# Designing a minibinder against an Empedobacter glycosyltransferase

The target is a glycosyltransferase family 2 protein from Empedobacter.

Target sequence: MNDLISIIIPIYKVDNYLDSCLKSVQNQSYKNFEVLLINDGSPDNSEIICLDYVNKDKRFTYYYKENGGVSSARNLGLDNAKGEFVVFIDSDDSVEENYLKDFVEHYVDDKILIIQDLTKEINGTVKVNRLGFLENKKNNFI

Starting binder: QRRVLSPDQKMALKKRGPGYWTFYAFGFETLEAPLEFLLSLDVEILGPPKFRERIVGDKLIRYFEIPFRWLKR

A model of the two together, with the target as the first chain:
């Protein structure tokens, strides 16, 4: 079963970069996602760009709020996110094709075995079948 | 601001159960930046950060986990 990823994209004064960002999100290899486009009162053409994606891809949803800063935009996205994972992508960045897939592949519920003593490769692949915890007080802090 | 983000450095939030979540930060050498980001979301940290390593395929994956709850959610 594919976990739903909620992608929160705060938007303010980024119309020059926004299409590149949204295209990179739309083209992700992992497909089970929703995108929450949070317009933080942007005075530029960002709304038109957002609405184009909403109209052509049902995974995109547009929200508008008066400017309140990036944290307020992220919070509005969090209030509406339905995914089991939440990621934030800045609207002036783009993401590589496997960006989302790597979250899903690297997630392991509490059963990850950390094998620092096992240095061998098995056919170029090592599967972690259980969690080994280095959770004493020394290992819990950097 | 015009970066192509690679999968080597990323952050995510995962719901673990009613009222608690885990923050994941992959590929960071220290906690400074990921912790600053997490705290900007108005959260209460529920326990000390944990550092984890594992092998996925032929890659060594290193990340921090931080348990938290929302202050306002």
């Amino acid at each position: 079963m594919n976990d739903l990823i909620s992608i929160i994209i705060p938007i303010y004064k980024v119309d020059n970069y926004l299409d590149s960002c949204l295209k990179s999100v739309q083209n992700q290899s992992y497909k089970n996602f929703e995108v929450l486009l949070i317009n933080d009162g942007s005075p530029d053409n960002s709304e038109i760009i957002c609405l184009d994606y909403v109209n052509k891809d049902k995974r995109f949803t547009y929200y508008y709020k008066e400017n309140g800063g990036v944290s307020s935009a992220r919070n509005l996205g969090l209030d509406n996110a339905k995914g089991e994972f939440v990621v934030f992508i800045d609207s002036d960045d783009s993401v590589e094709e496997n960006y989302l897939k790597d979250f899903v592949e690297h997630y392991v519920d509490d059963k990850i075995l950390i094998i620092q003593d096992l240095t061998k490769e098995i056919n170029g692949t090592v599967k972690v079948n259980r969690l080994g915890f280095l959770e004493n007080k020394k290992n819990n802090f950097i | 601001q015009r970066r192509v983000l690679s999968p080597d450095q990323k952050m995510a939030l995962k719901k673990r159960g009613p009222g608690y979540w885990t923050f994941y930060a992959f590929g960071f050498e220290t906690l400074e930046a990921p912790l600053e980001f997490l705290l900007s979301l108005d959260v209460e940290i529920l326990g000390p950060p944990k550092f984890r390593e594992r092998i996925v395929g032929d890659k060594l994956i290193r990340y921090f986990e931080i348990p938290f709850r929302w202050l306002k959610r």

All structures here are computed, so every effect on binding is a prediction rather than a measurement.

## Step 1: Gln1Glu

Changing the binder's Gln1 to glutamate is predicted to be harmless. The glutamine rests against target Asp92, whereas the glutamate finds no stable partner, perhaps because the two acids repel. The binder shifts and its Arg3 loses a salt bridge to target Asp93, apparently at little cost. The starting design remains the parent sequence.

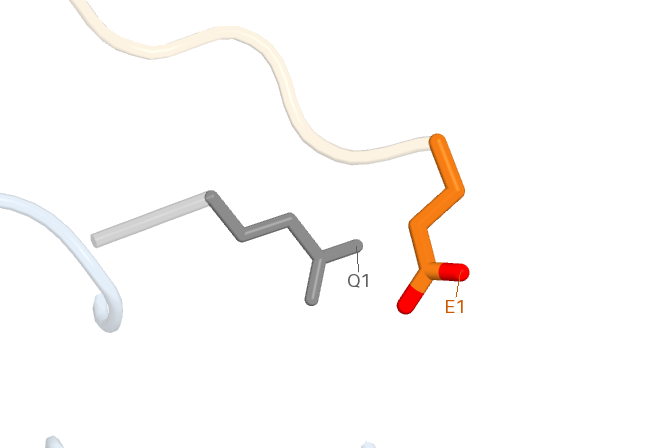
Gln1Glu, with no target residue near enough to draw; close-ups show the old side chain in gray, the new in orange and target residues in blue. The close-ups each come from a single predicted structure, whose polar contacts are dashed; the description keeps to bonds found in a majority of the models.

## Step 2: Arg52Trp

The calculation is indifferent to Arg52Trp. In the binder's fourth strand, the arginine lies against target Ile114, while the indole only grazes target Gly132 and Phe133. One peripheral contact seems to replace another, and Arg52 stays.

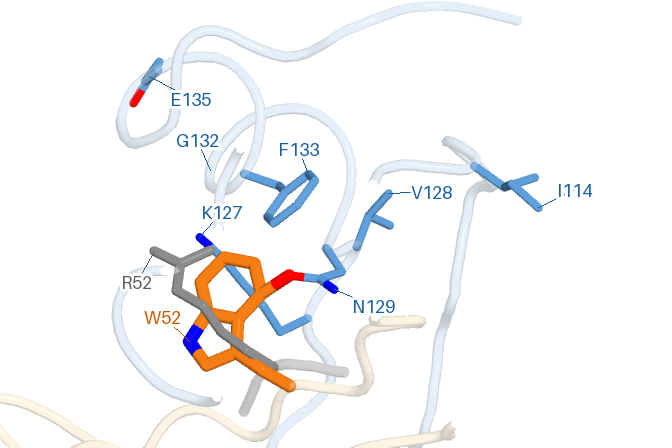
Arg52Trp, with target residues including Ile114, Gly132 and Phe133.

## Step 3: Trp70Arg

Trp70Arg is predicted to strengthen binding greatly. The tryptophan, in the binder's fifth strand, touches only Leu78 on a target helix. Arginine keeps that contact, hydrogen-bonds to both the side chain and backbone of target Asn75, and forms a salt bridge with target Asp79. It probably suits this mixed surface because its aliphatic stem can cover the leucine while its charged tip reaches the polar neighbors.

The binder also resettles: its Leu13 gains target Leu78 and its Ser40 bonds to target Ser71, while a few contacts elsewhere lapse. This variant becomes the parent sequence.

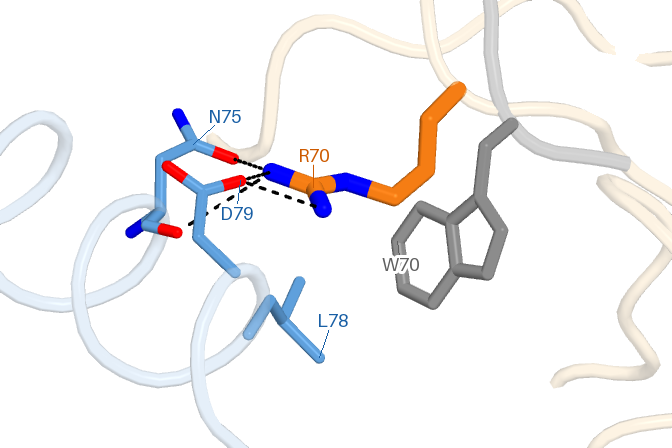
Trp70Arg, with target Asn75, Leu78 and Asp79.

## Step 4: Leu13Met

With Leu13Met, predicted binding is essentially unchanged. This residue belongs to the binder's first strand, which pairs with a target strand. Methionine preserves the backbone hydrogen bond to target Val86 and the packing against target Leu78 and Phe88, though it no longer packs against Val86. A flexible hydrophobe of similar size appears adequate, but Leu13 is retained.

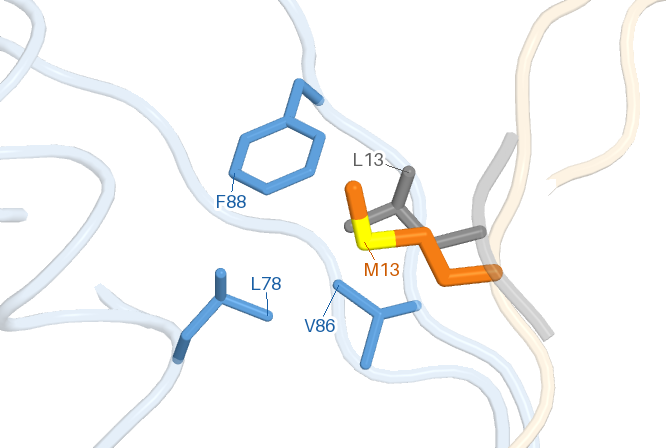
Leu13Met, with target Leu78, Val86 and Phe88.

## Step 5: Lys14Arg

Lys14Arg is neither favored nor disfavored by the calculation. The binder's lysine lies on target Phe85 and pairs with target Asp110. Arginine keeps Phe85, pairs instead with target Glu84 and Asp109, and hydrogen-bonds to target Tyr107. The extra links bring no clear gain, possibly because exposed charges are already well served by water. Lys14 stays.

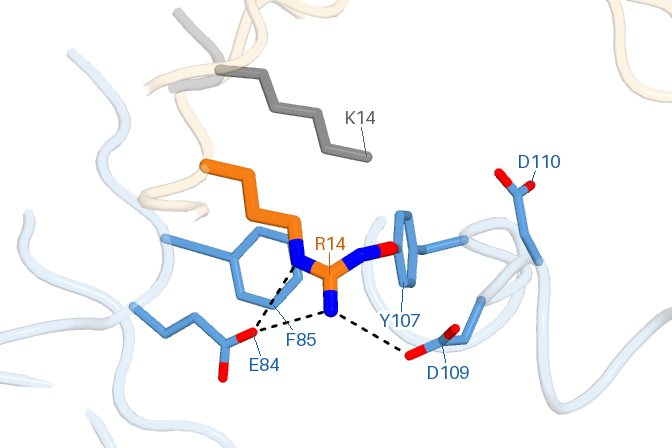
Lys14Arg, with target Glu84, Phe85, Tyr107, Asp109 and Asp110.

## Step 6: Asp8Thr

The Asp8Thr variant is about as good a predicted binder as the parent sequence. Neither side chain engages the target consistently from this binder loop, so removing the charge probably matters little. The change is dropped.

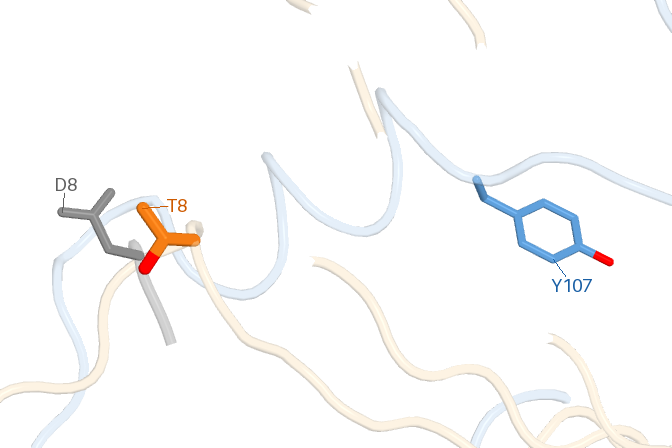
Asp8Thr, with target Tyr107.

## Step 7: Leu41Ile

Leu41Ile comes out level by the score. Just past the binder's helix, the leucine contacts target Arg74, Leu78 and Phe88, and the β-branched isomer reaches only the first two. New contacts from the binder's N-terminal loop to target Asp93 and Glu96 may offset that loss. The parent sequence keeps leucine.

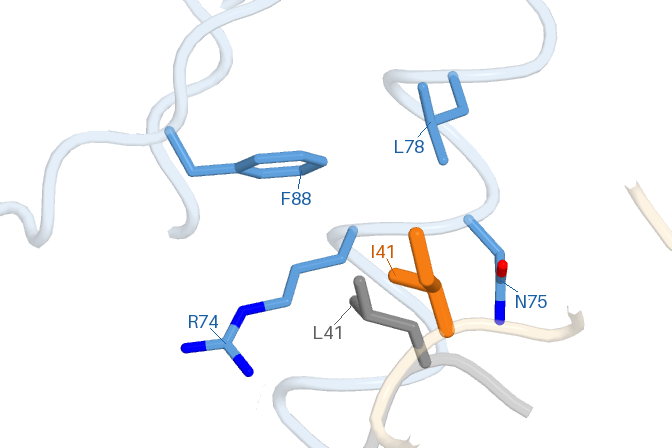
Leu41Ile, with target Arg74, Asn75, Leu78 and Phe88.

## Step 8: Pro18Gly

No real effect on binding is predicted for Pro18Gly. Neither residue has a lasting target contact, although glycine should loosen this binder loop. In the shifted pose, the binder's first three residues find new polar links to target Ser20, Asp90 and Asp92, without net benefit. Pro18 remains.

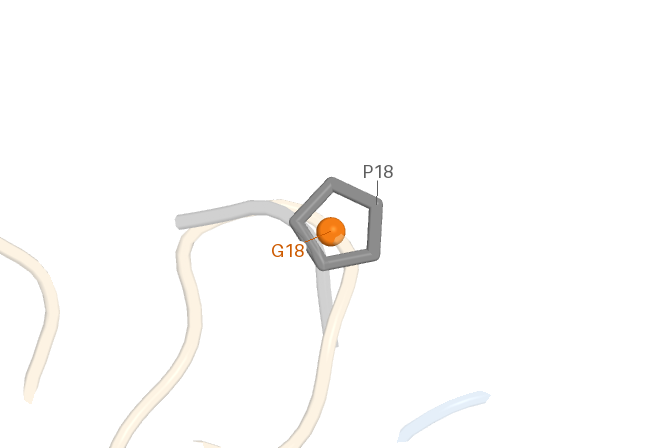
Pro18Gly, with the old binder laid onto the new pose and no target residue near enough to draw.

## Step 9: Arg54Ser

Shortening binder Arg54 to serine is predicted to be harmless. The arginine hydrogen-bonds to the backbone of target Tyr107 and leans on target Ile112, and serine does neither. These fourth-strand contacts therefore look dispensable, but with nothing gained, Arg54 is kept.

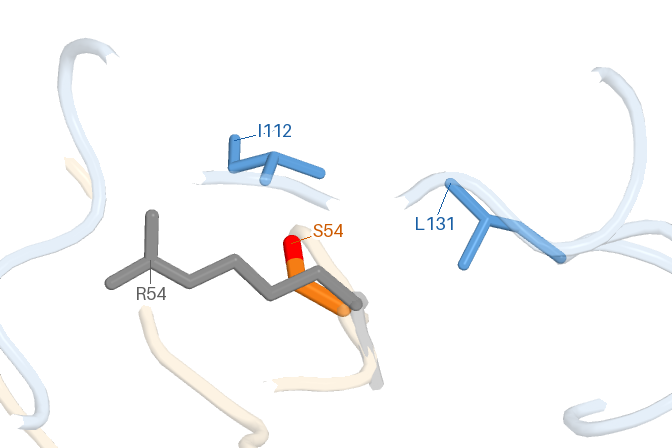
Arg54Ser, with the old binder laid onto the new pose and target Ile112 and Leu131 shown.

## Step 10: Leu13Trp

Leu13Trp is strongly disfavored by the calculation. The binder's tryptophan keeps the backbone bond to target Val86 and packs against Val86 and Phe88, but loses target Leu78. Leucine and methionine both reach Leu78, which suggests that the rigid indole is too bulky to settle between the target's helix and strand. The change is rejected.

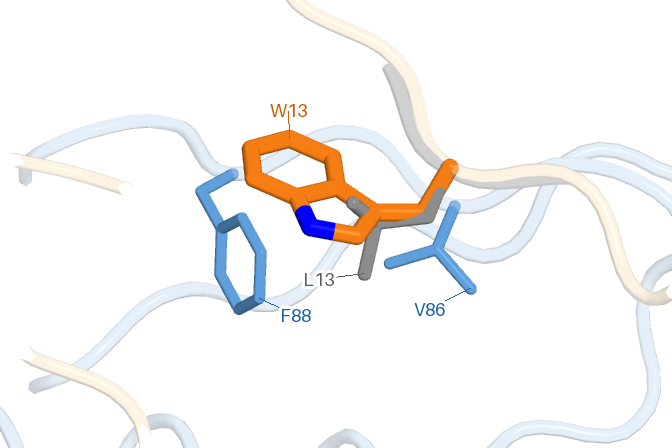
Leu13Trp, with target Val86 and Phe88.

## Step 11: Asp8Leu

Asp8Leu leaves predicted binding where it was. Like aspartate and threonine, leucine finds no regular partner on the target, so its hydrophobic surface presumably goes unused. The binder keeps Asp8.

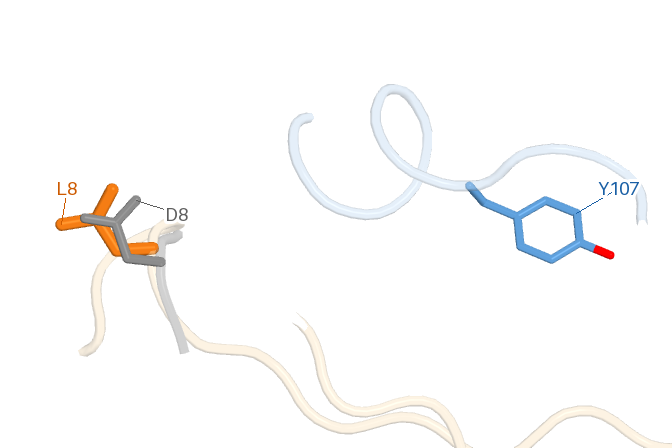
Asp8Leu, with target Tyr107.

## Step 12: Lys14His

By the score, Lys14His is neither superior nor inferior. The binder gives up its salt bridge to target Asp110, while the histidine hydrogen-bonds to target Glu84 and lies against target Phe85 and Tyr107. All three residues tried here touch Phe85, and no particular salt bridge seems necessary. Lysine is retained.

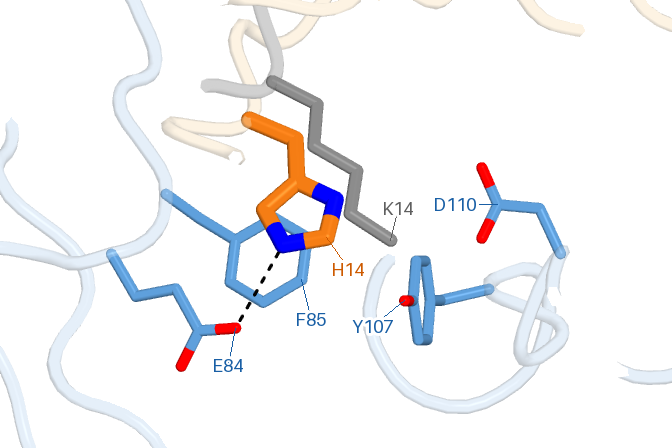
Lys14His, with target Glu84, Phe85, Tyr107 and Asp110.

## Step 13: Gln1Met

The calculation shows no preference for Gln1Met. In the present parent sequence, Gln1 has no persistent target contact, and methionine merely brushes target Tyr17. The binder's terminus may be too mobile to bury it, and the change is not adopted.

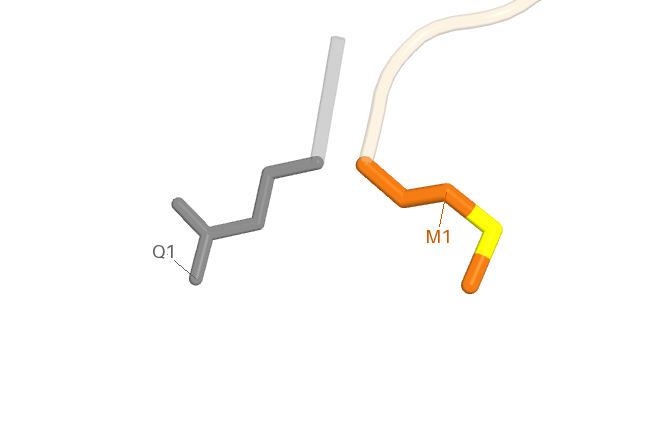
Gln1Met, with no target residue near enough to draw.

## Step 14: Lys15Arg

Lys15Arg yields a better predicted binder. In the binder's first strand, the lysine hydrogen-bonds to the backbone of target Ala81, and its main chain pairs with target Glu84. Arginine keeps both links, adds a bond to the backbone of target Gly83, and packs against Glu84. Its guanidinium has several donors, which plausibly lets it hold two carbonyls of this target loop at once. Binder Arg3 also regains a backbone hydrogen bond to target Asp93. Arg15 joins Arg70 in the parent sequence.

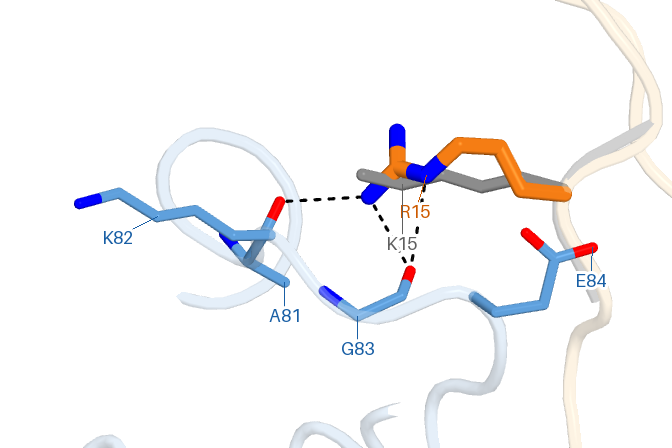
Lys15Arg, with the old binder laid onto the new pose and target Ala81, Lys82, Gly83 and Glu84 shown.

## Step 15: Glu53Tyr

Glu53Tyr is predicted to weaken binding. The glutamate, in the binder's fourth strand, has no consistent target contact, and tyrosine only skims target Leu113. Binder Arg54 packs more extensively, while binder Arg3 loses its backbone bond to target Asp93. These contacts do not clearly explain the decline. Glu53 stays.

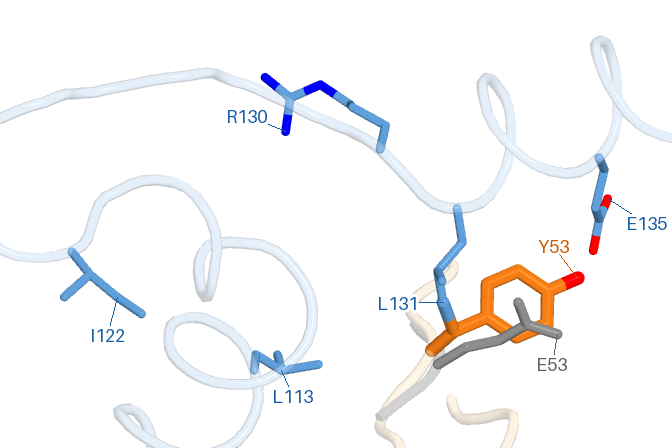
Glu53Tyr, with target residues including Leu113, Ile122 and Leu131.

## Step 16: Ala12Val

Ala12Val is favored by the calculation. In the binder's first strand, alanine reaches only target Phe103, while valine also meets target Phe85 and Val87. Its two extra methyl groups probably fill spare hydrophobic space, and β-branching suits a strand. As the pose adjusts, binder Arg2 trades target Tyr17 and Ser20 for a salt bridge with Asp92, and binder Leu13 stops packing against target Val86. Val12 is carried into the parent sequence.

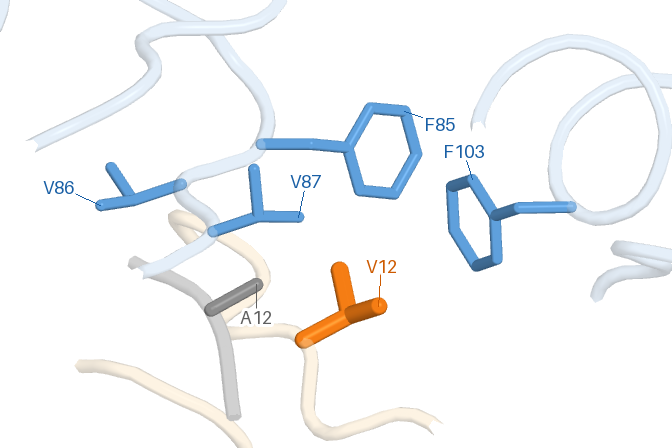
Ala12Val, with target Phe85, Val86, Val87 and Phe103.

## Step 17: Glu53Gln

Glu53Gln makes no appreciable difference to predicted binding. Neither the acid nor the amide holds a target contact. Losing the charge is thus unlikely to account for the tyrosine result, which may instead reflect the ring's bulk. The parent sequence is unchanged.

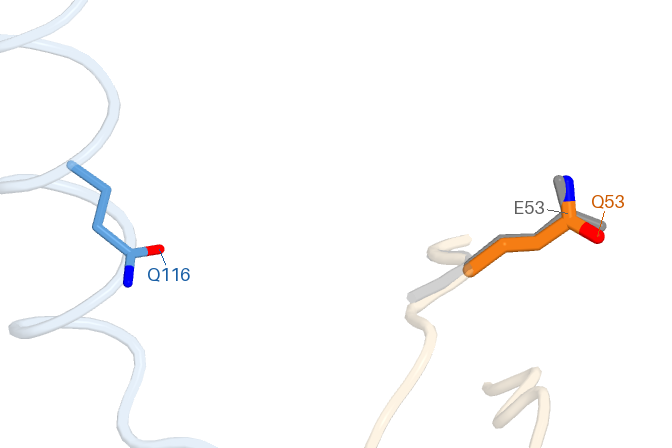
Glu53Gln, with target Gln116.

## The resulting design

The best design combines Trp70Arg, Lys15Arg and Ala12Val. It is a far better predicted binder than the starting sequence, and its interface is modeled with confidence.

Final binder: QRRVLSPDQKMVLKRRGPGYWTFYAFGFETLEAPLEFLLSLDVEILGPPKFRERIVGDKLIRYFEIPFRRLKR

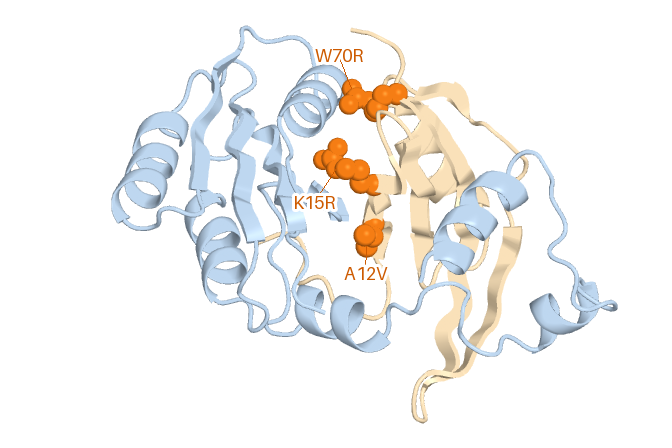
The final complex, with the target pale blue, the binder pale orange and the changed side chains as orange spheres.

## What this target wants from a binder

The predictions favor a binder strand that pairs with the target backbone at Glu84 and Val86, with well-fitted hydrophobes on either face. Binder position 12 prefers valine to alanine against target Phe85, Val87 and Phe103. Position 13 takes leucine or methionine against target Leu78 and Phe88.

Around this core, the calculation favors arginine at binder position 15, bonding to the backbone of target Ala81 and Gly83, and at position 70, lying across target Leu78 to reach Asp79. The bonds from Arg70 to target Asn75 do not persist in the final model. Binder Arg3 and Leu5 along target Asp93 to Glu96, and binder Trp21 and Phe37 by the core, also make contacts, though their side-chain preferences are untested.

The substitutions tried at binder positions 1, 8, 14, 18, 41, 52 and 54 have little predicted effect, even where they add contacts. The predictions argue against tryptophan at binder position 13, tyrosine at 53, and a return to tryptophan at 70.